Editing a minibinder against an Acinetobacter tail fiber assembly protein

The target is a tail fiber assembly protein from Acinetobacter, or possibly one domain of it.

Target sequence: MKYFKKVDGSVWAFEQDGSQDELITEEFTAMTAEEIDRHLNPQNYFTDAEKAAIAAQQKMIHAQSEYDRVSIEITRLNDAIEDEDGDLEELNNDKAVLVDYRKSLRTFLKSDGLGELPDEPQQ

Starting minibinder, 72 residues: GPGRKLPRKVAPGFTDEEMEWIKRAVEGQLPRLDNADDGDDPGDVAGTRRVYDRLLPIVELWYAAKAHAAAQ

The predicted pose of the binder on its target:
């Protein structure tokens, strides 16, 4: 394939054999080998800062999901404690572990993903 | 007509999964740019803007090429 770009940044492929060459209007500019490679393999051209930003945002999504999950579980534990539905020492210990984890998640979320992602507690 | 190949708009080389990750990263940067103030480290804000400025056009081109292919 032959690769051309338009001023809007879009990339277009034409048959190598010239069968489509009449479709290559003045809107198109031929791309260099580096421009083609950057478009087809863009991950090879990310800076370390860009890779870190992408990774940080993936961790943020995970941390928010964990925060929401843990908040639901803390509510369940609070209800069980209020109803005296189980071993109160065990319920309060389980809650304390999750509250600490949620605090760590909140700290991470405030760091915009640049801090240390907390480990999920063992239960 | 039938049998004539049209030129193809070529998406940046990401899988659907990779583009989803990048799209979410771009969307996550907007609150940092919108909420930046004198308390933020100027180097971090500038770095965030450079990442956003580079990645957003890539995301837009990817979805535009996919929409074009789906319409053909």
């Amino acid at each position: 394939m032959k690769y051309f770009k338009k001023v809007d940044g879009s990339v277009w492929a034409f048959e190598q054999d010239g069968s489509q060459d009449e479709l290559i209007t003045e809107e198109f500019t031929a791309m260099t080998a580096e421009e083609i490679d950057r478009h087809l393999n863009p991950q090879n051209y990310f800076t370390d800062a860009e890779k870190a930003a992408i990774a940080a945002q993936q961790k943020m999504i995970h941390a928010q999901s964990e925060y929401d999950r843990v908040s639901i579980e803390i509510t369940r534990l609070n209800d069980a404690i209020e109803d005296e539905d189980g071993d109160l020492e065990e319920l309060n210990n389980d809650k304390a572990v999750l509250v600490d984890y949620r605090k760590s998640l909140r700290t991470f979320l405030k760091s915009d993903g640049l801090g240390e992602l907390p480990d999920e507690p063992q239960q | 007509g039938p049998g004539r190949k049209l030129p193809r708009k070529v998406a940046p080389g990401f899988t659907d999964e990779e583009m989803e990750w990048i799209k979410r990263a771009v969307e996550g940067q907007l609150p940092r740019l919108d909420n930046a103030d004198d308390g933020d480290d100027p180097g971090d804000v500038a770095g965030t803007r450079r990442v956003y400025d580079r990645l957003l056009p890539i995301v837009e081109l990817w979805y535009a090429a996919k929409a074009h292919a789906a319409a053909q």

The site includes a target strand around Trp12, a helical stretch around His39, a helix carrying Glu50, Ile54 and Gln57, and a loop bearing Asp112. The binder lays a long loop along the strand and meets the target with two helices as well. All structures and binding outcomes here are computed predictions, not measurements. Each mutant is built on and compared with the best design so far, the incumbent.

1. The L61F mutant is predicted to perform far worse than the incumbent. Leu61, in the binder's second helix, rests against target Gly9 and Ser10. Such small residues let a side chain come close to the backbone, so a rigid ring may not fit, but the mutant cannot be placed reliably enough to tell.

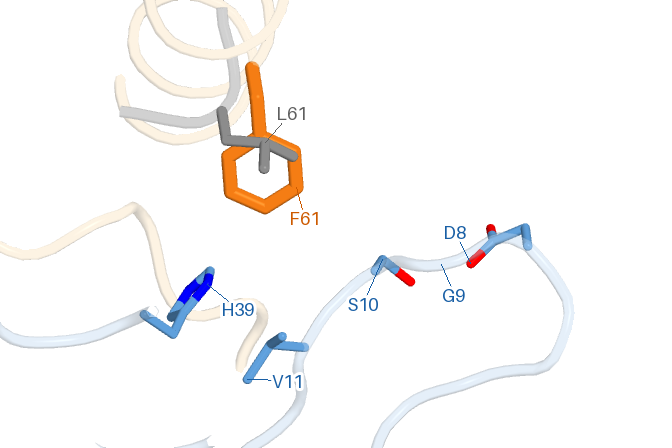
L61F near target Gly9, Ser10 and Val11, with the old side chain in gray, the new one in orange and target residues in blue. In every panel, a dashed line is a polar contact in that particular model; some don't hold up in repeat predictions, and the text doesn't count them.

2. If you make K5N and V10W together, predicted binding falls sharply. Binder Lys5 forms a salt bridge with target Glu15, which neutral asparagine cannot do. Binder Val10 nestles among target Tyr3, Val11, Trp12 and Ala13 while its backbone bonds to Val11 and His39, and tryptophan may be too bulky there. The mutant's placement is uncertain, and either edit could be responsible.

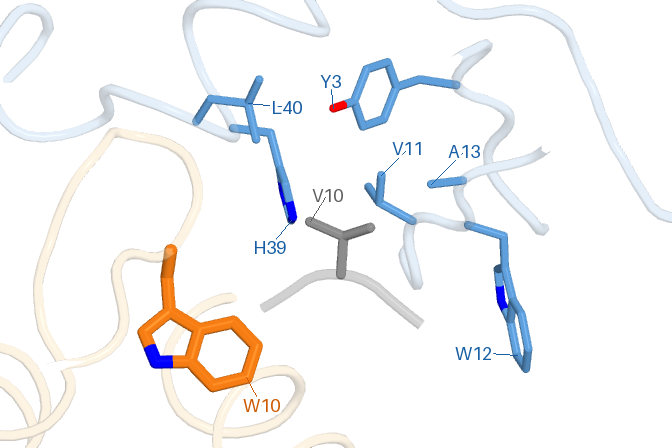
V10W, laid onto the earlier design's pose, among target Tyr3, Val11, Trp12, Ala13 and His39.

3. Introduce P7Y and what you get is a large decline in modelled binding. Pro7 in the binder's loop sits on a hydrophobic patch of target Trp12, Phe14 and Leu23. No dependable complex emerges with tyrosine, which plausibly crowds the patch and removes proline's restraint on the backbone.

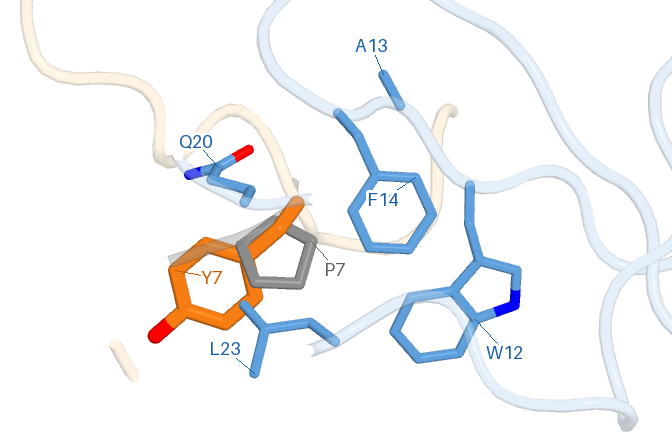
P7Y beside target Trp12, Phe14 and Leu23.

4. Against the target, the A11H form is expected to fare far worse than the incumbent. Binder Ala11 hydrogen-bonds to target His39 through its backbone. A bulky imidazole might disturb that close approach, although there is no trustworthy structure of the mutant to confirm it.

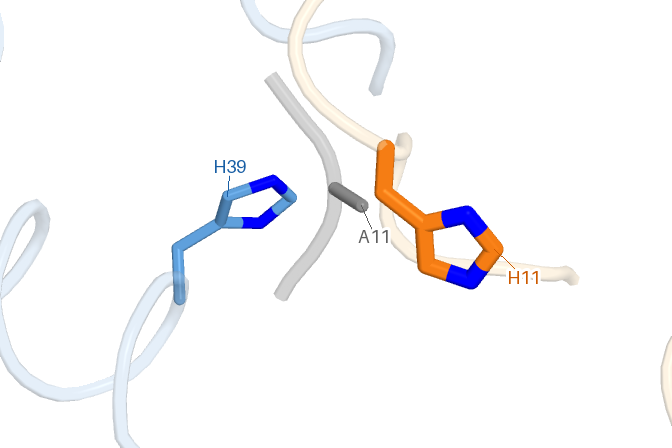
A11H next to target His39.

5. If you make W21P, predicted binding goes up, and this mutant becomes the incumbent. Trp21, in the binder's first helix, leans on target Gln58, whereas proline reaches Ile54, Gln57, Gln58 and Ile61. Binder Ile22 also gains contact with target Ile54, and binder Arg24 replaces Ala25 against target Gln57. Proline often disrupts helices, but it may be tolerated this near the helix's start, where its compact ring could let the two proteins settle closer.

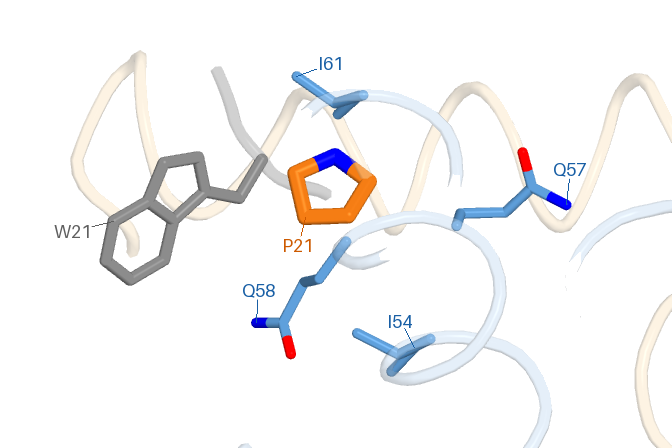
W21P facing target Ile54, Gln57, Gln58 and Ile61.

6. Introduce R8F with P21G and the result is a decline in computed binding. In the binder's loop, Phe8 keeps arginine's backbone bond to target Ala13 and adds packing against Met1 and Ala13. Binder Gly21, however, only grazes target Gln57. Losing proline's packing is a plausible cause, but the effects of the two edits cannot be separated.

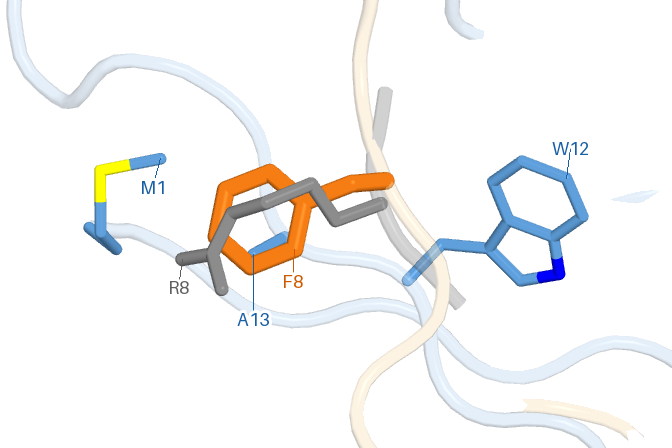
R8F near target Met1, Trp12 and Ala13.

7. The A11T form is predicted to perform worse than the incumbent. The backbone bond to target His39 survives, while farther away binder Arg54 loses a hydrogen bond to the backbone of target Tyr45. The local contacts do not explain the decline, though the histidine and threonine results together suggest that this position prefers a small side chain.

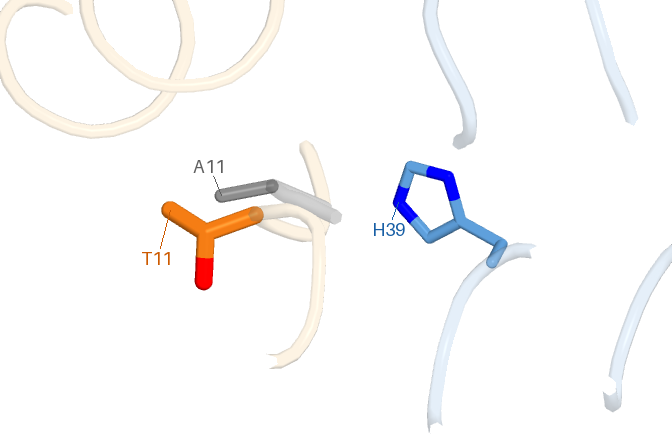
A11T next to target His39.

8. If you make L6Y and G28A, modelled binding rises, and both edits are carried forward. Binder Tyr6 makes the same backbone bond to target Gln20 as leucine. In the first helix, binder Gly28 has no stable contact, and alanine just brushes target Gln57 and Asp112. Alanine may steady the helix, and binder Ala25 now meets target Ile54, but neither edit can be credited alone.

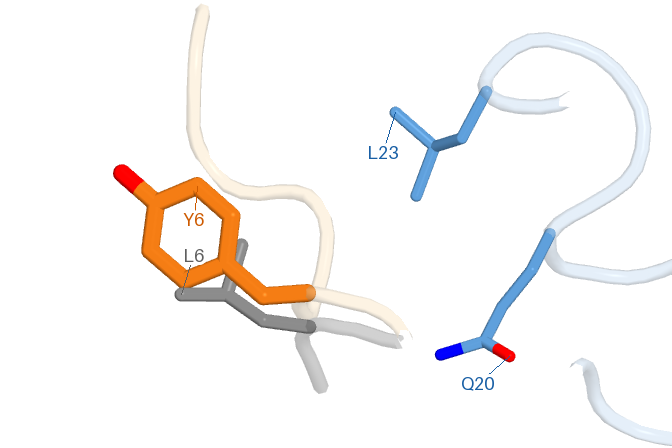
L6Y beside target Gln20 and Leu23.

9. Introduce P21V with R32K and you get essentially no shift in predicted binding, so the incumbent stays. Binder Val21 holds on to target Ile54, Gln57 and Gln58 but not Ile61. Binder Lys32 only skims target Asp112, where arginine forms a salt bridge. Neither lost contact seems essential, unless the edits offset each other.

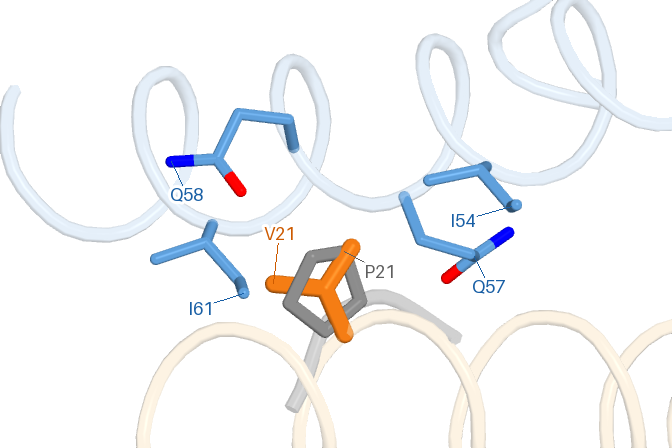
P21V facing target Ile54, Gln57, Gln58 and Ile61.

10. Against the target, the V51A form is expected to do worse than the incumbent. Val51, in the binder's second helix, lies against target Ala49 and Glu50, while alanine scarcely reaches Glu50. Binder Leu55 also loses touch with target Ile54. Binder Arg54 regains a salt bridge with target Glu50, but this apparently cannot make up for the thinner packing.

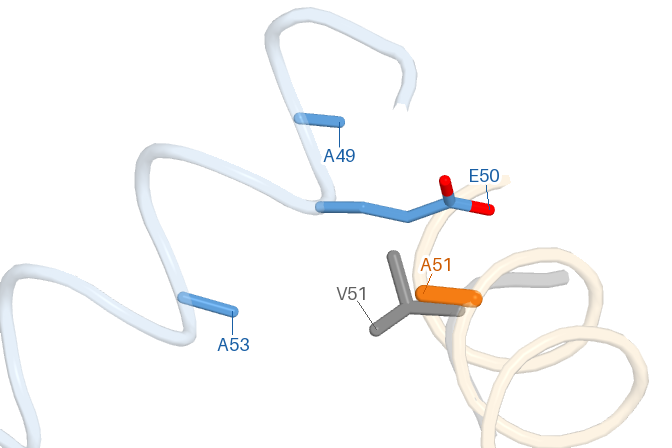
V51A near target Ala49, Glu50 and Ala53.

11. If you make R24M, computed binding goes down. From the binder's first helix, both side chains lie against target Gln57 and Ile61, and the mutant even adds contacts from binder Phe14 and Glu18 to target Gln43. The contacts do not account for the loss. Arginine's charge or its preference for water may matter here.

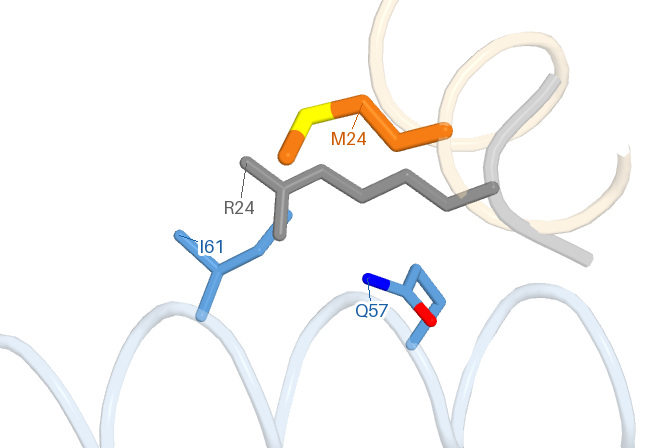
R24M beside target Gln57 and Ile61.

12. Introduce P21V alone and there is no real change in predicted binding, so proline is kept. Valine again covers target Ile54, Gln57 and Gln58 without reaching Ile61, and binder Leu55 slips off target Ile54. The advantage over tryptophan therefore seems to come from a compact nonpolar side chain, rather than from proline's unusual backbone.

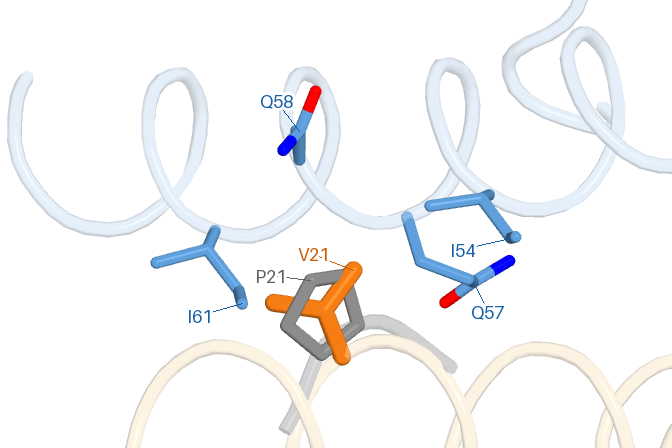
P21V with target Ile54, Gln57, Gln58 and Ile61.

13. The P31R form is predicted to outperform the incumbent and takes its place. Pro31, in the binder's first helix, makes no lasting target contact, whereas arginine forms a salt bridge with target Asp112. Neighboring binder Arg32 gains a hydrogen bond to that aspartate's backbone and packs against target Leu114. The complementary charge probably helps, and removing a proline from late in the helix may contribute too.

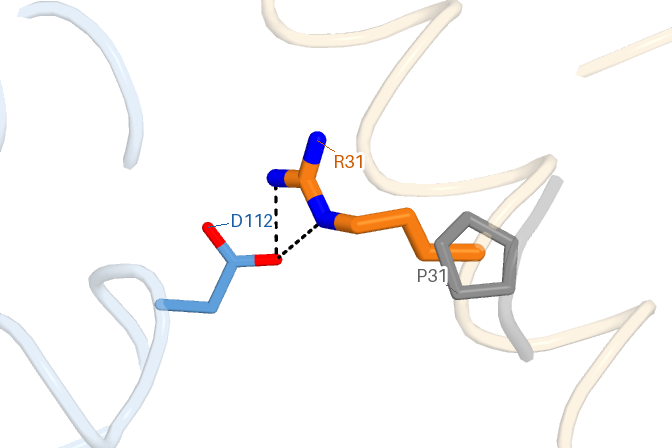
P31R near target Asp112.

14. If you make R32K in this binder, modelled binding stays put, and arginine is retained. Lysine gives up the salt bridge and hydrogen bond to target Asp112 and makes only glancing contact with Leu114. Binder Arg31 might compensate, but this edit is also tolerated in mutant 9, which lacks it, suggesting that these contacts simply add little.

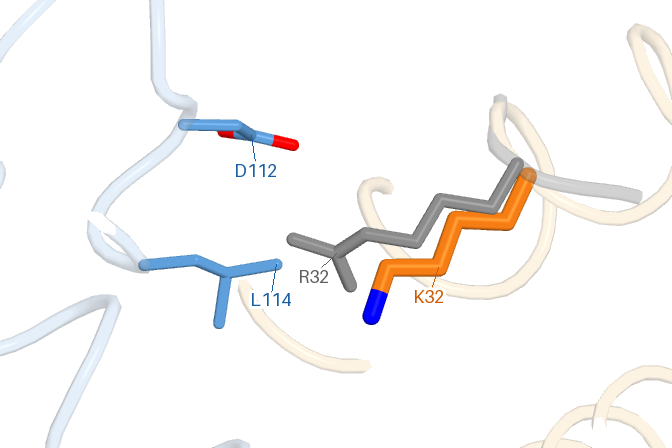
R32K beside target Asp112 and Leu114.

15. Introduce Y6F and what you get is about the same computed binding, so tyrosine stays. Both residues bond to target Gln20 through the binder's backbone, which is consistent with the hydroxyl being dispensable. Whether the ring itself helps remains open.

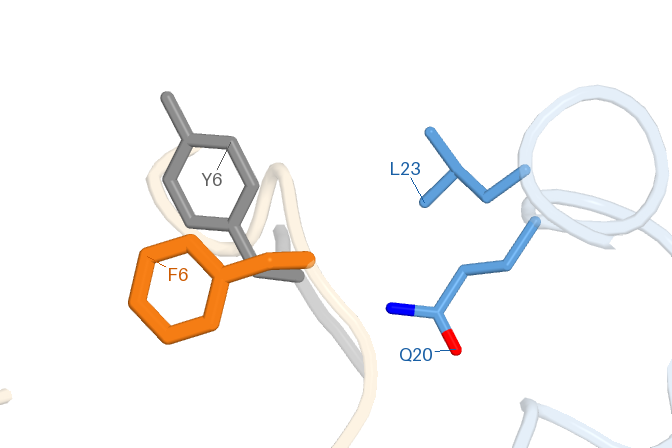
Y6F beside target Gln20 and Leu23.

16. Against the target, the L55Y form is predicted to perform worse than the incumbent. In the binder's second helix, tyrosine keeps leucine's contacts with target Phe46, Glu50 and Ile54 and adds a hydrogen bond to the Glu50 backbone. Binder Arg54 and Ile58 also gain contact with target Phe46. However, binder Ala25 leaves target Ile54, and binder Arg32 loses its salt bridge, so the larger ring may nudge the first helix out of position.

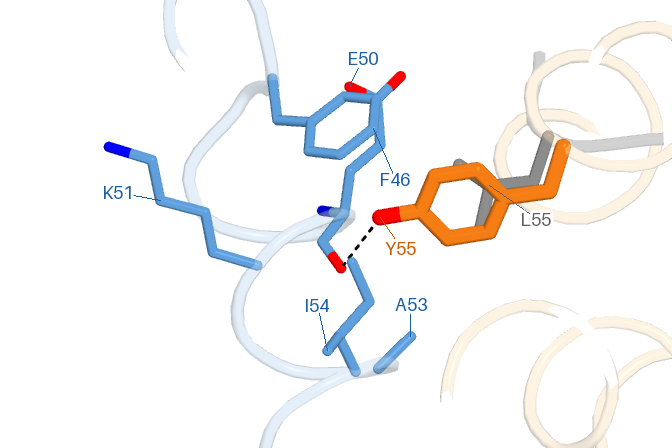
L55Y among target Phe46, Glu50 and Ile54.

The best design overall is mutant 13, which carries L6Y, W21P, G28A and P31R and is predicted to bind far better than the start, with a confidently modelled interface.

Final sequence: GPGRKYPRKVAPGFTDEEMEPIKRAVEAQLRRLDNADDGDDPGDVAGTRRVYDRLLPIVELWYAAKAHAAAQ

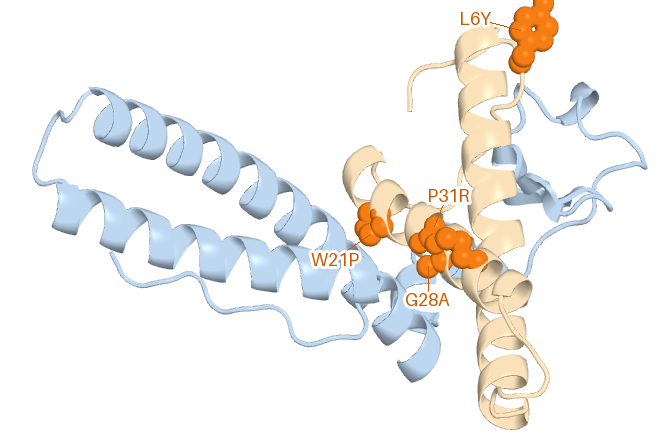
The final complex, with the target in pale blue, the binder in pale orange and side chains that differ from the start as orange spheres.

The predictions favor a binder loop whose backbone hydrogen-bonds to target Val11, Ala13, Gln20 and His39, with compact side chains at binder Pro7, Ala11 and probably Val10. On the binder's first helix, they favor proline or valine at position 21 against target Ile54, Gln57 and Gln58, arginine at 24, and arginine at 31 facing target Asp112. Binder position 32 accepts arginine or lysine. Tyrosine at 6 and alanine at 28 are supported only as a pair, with phenylalanine serving about as well at 6.

On the binder's second helix, the predictions favor the aliphatic Val51, Leu55 and Leu61. Avoid shrinking position 51, enlarging 11, or placing aromatic rings at 7, 55 and 61. Close fit appears to matter more on this target than bulk or added contacts.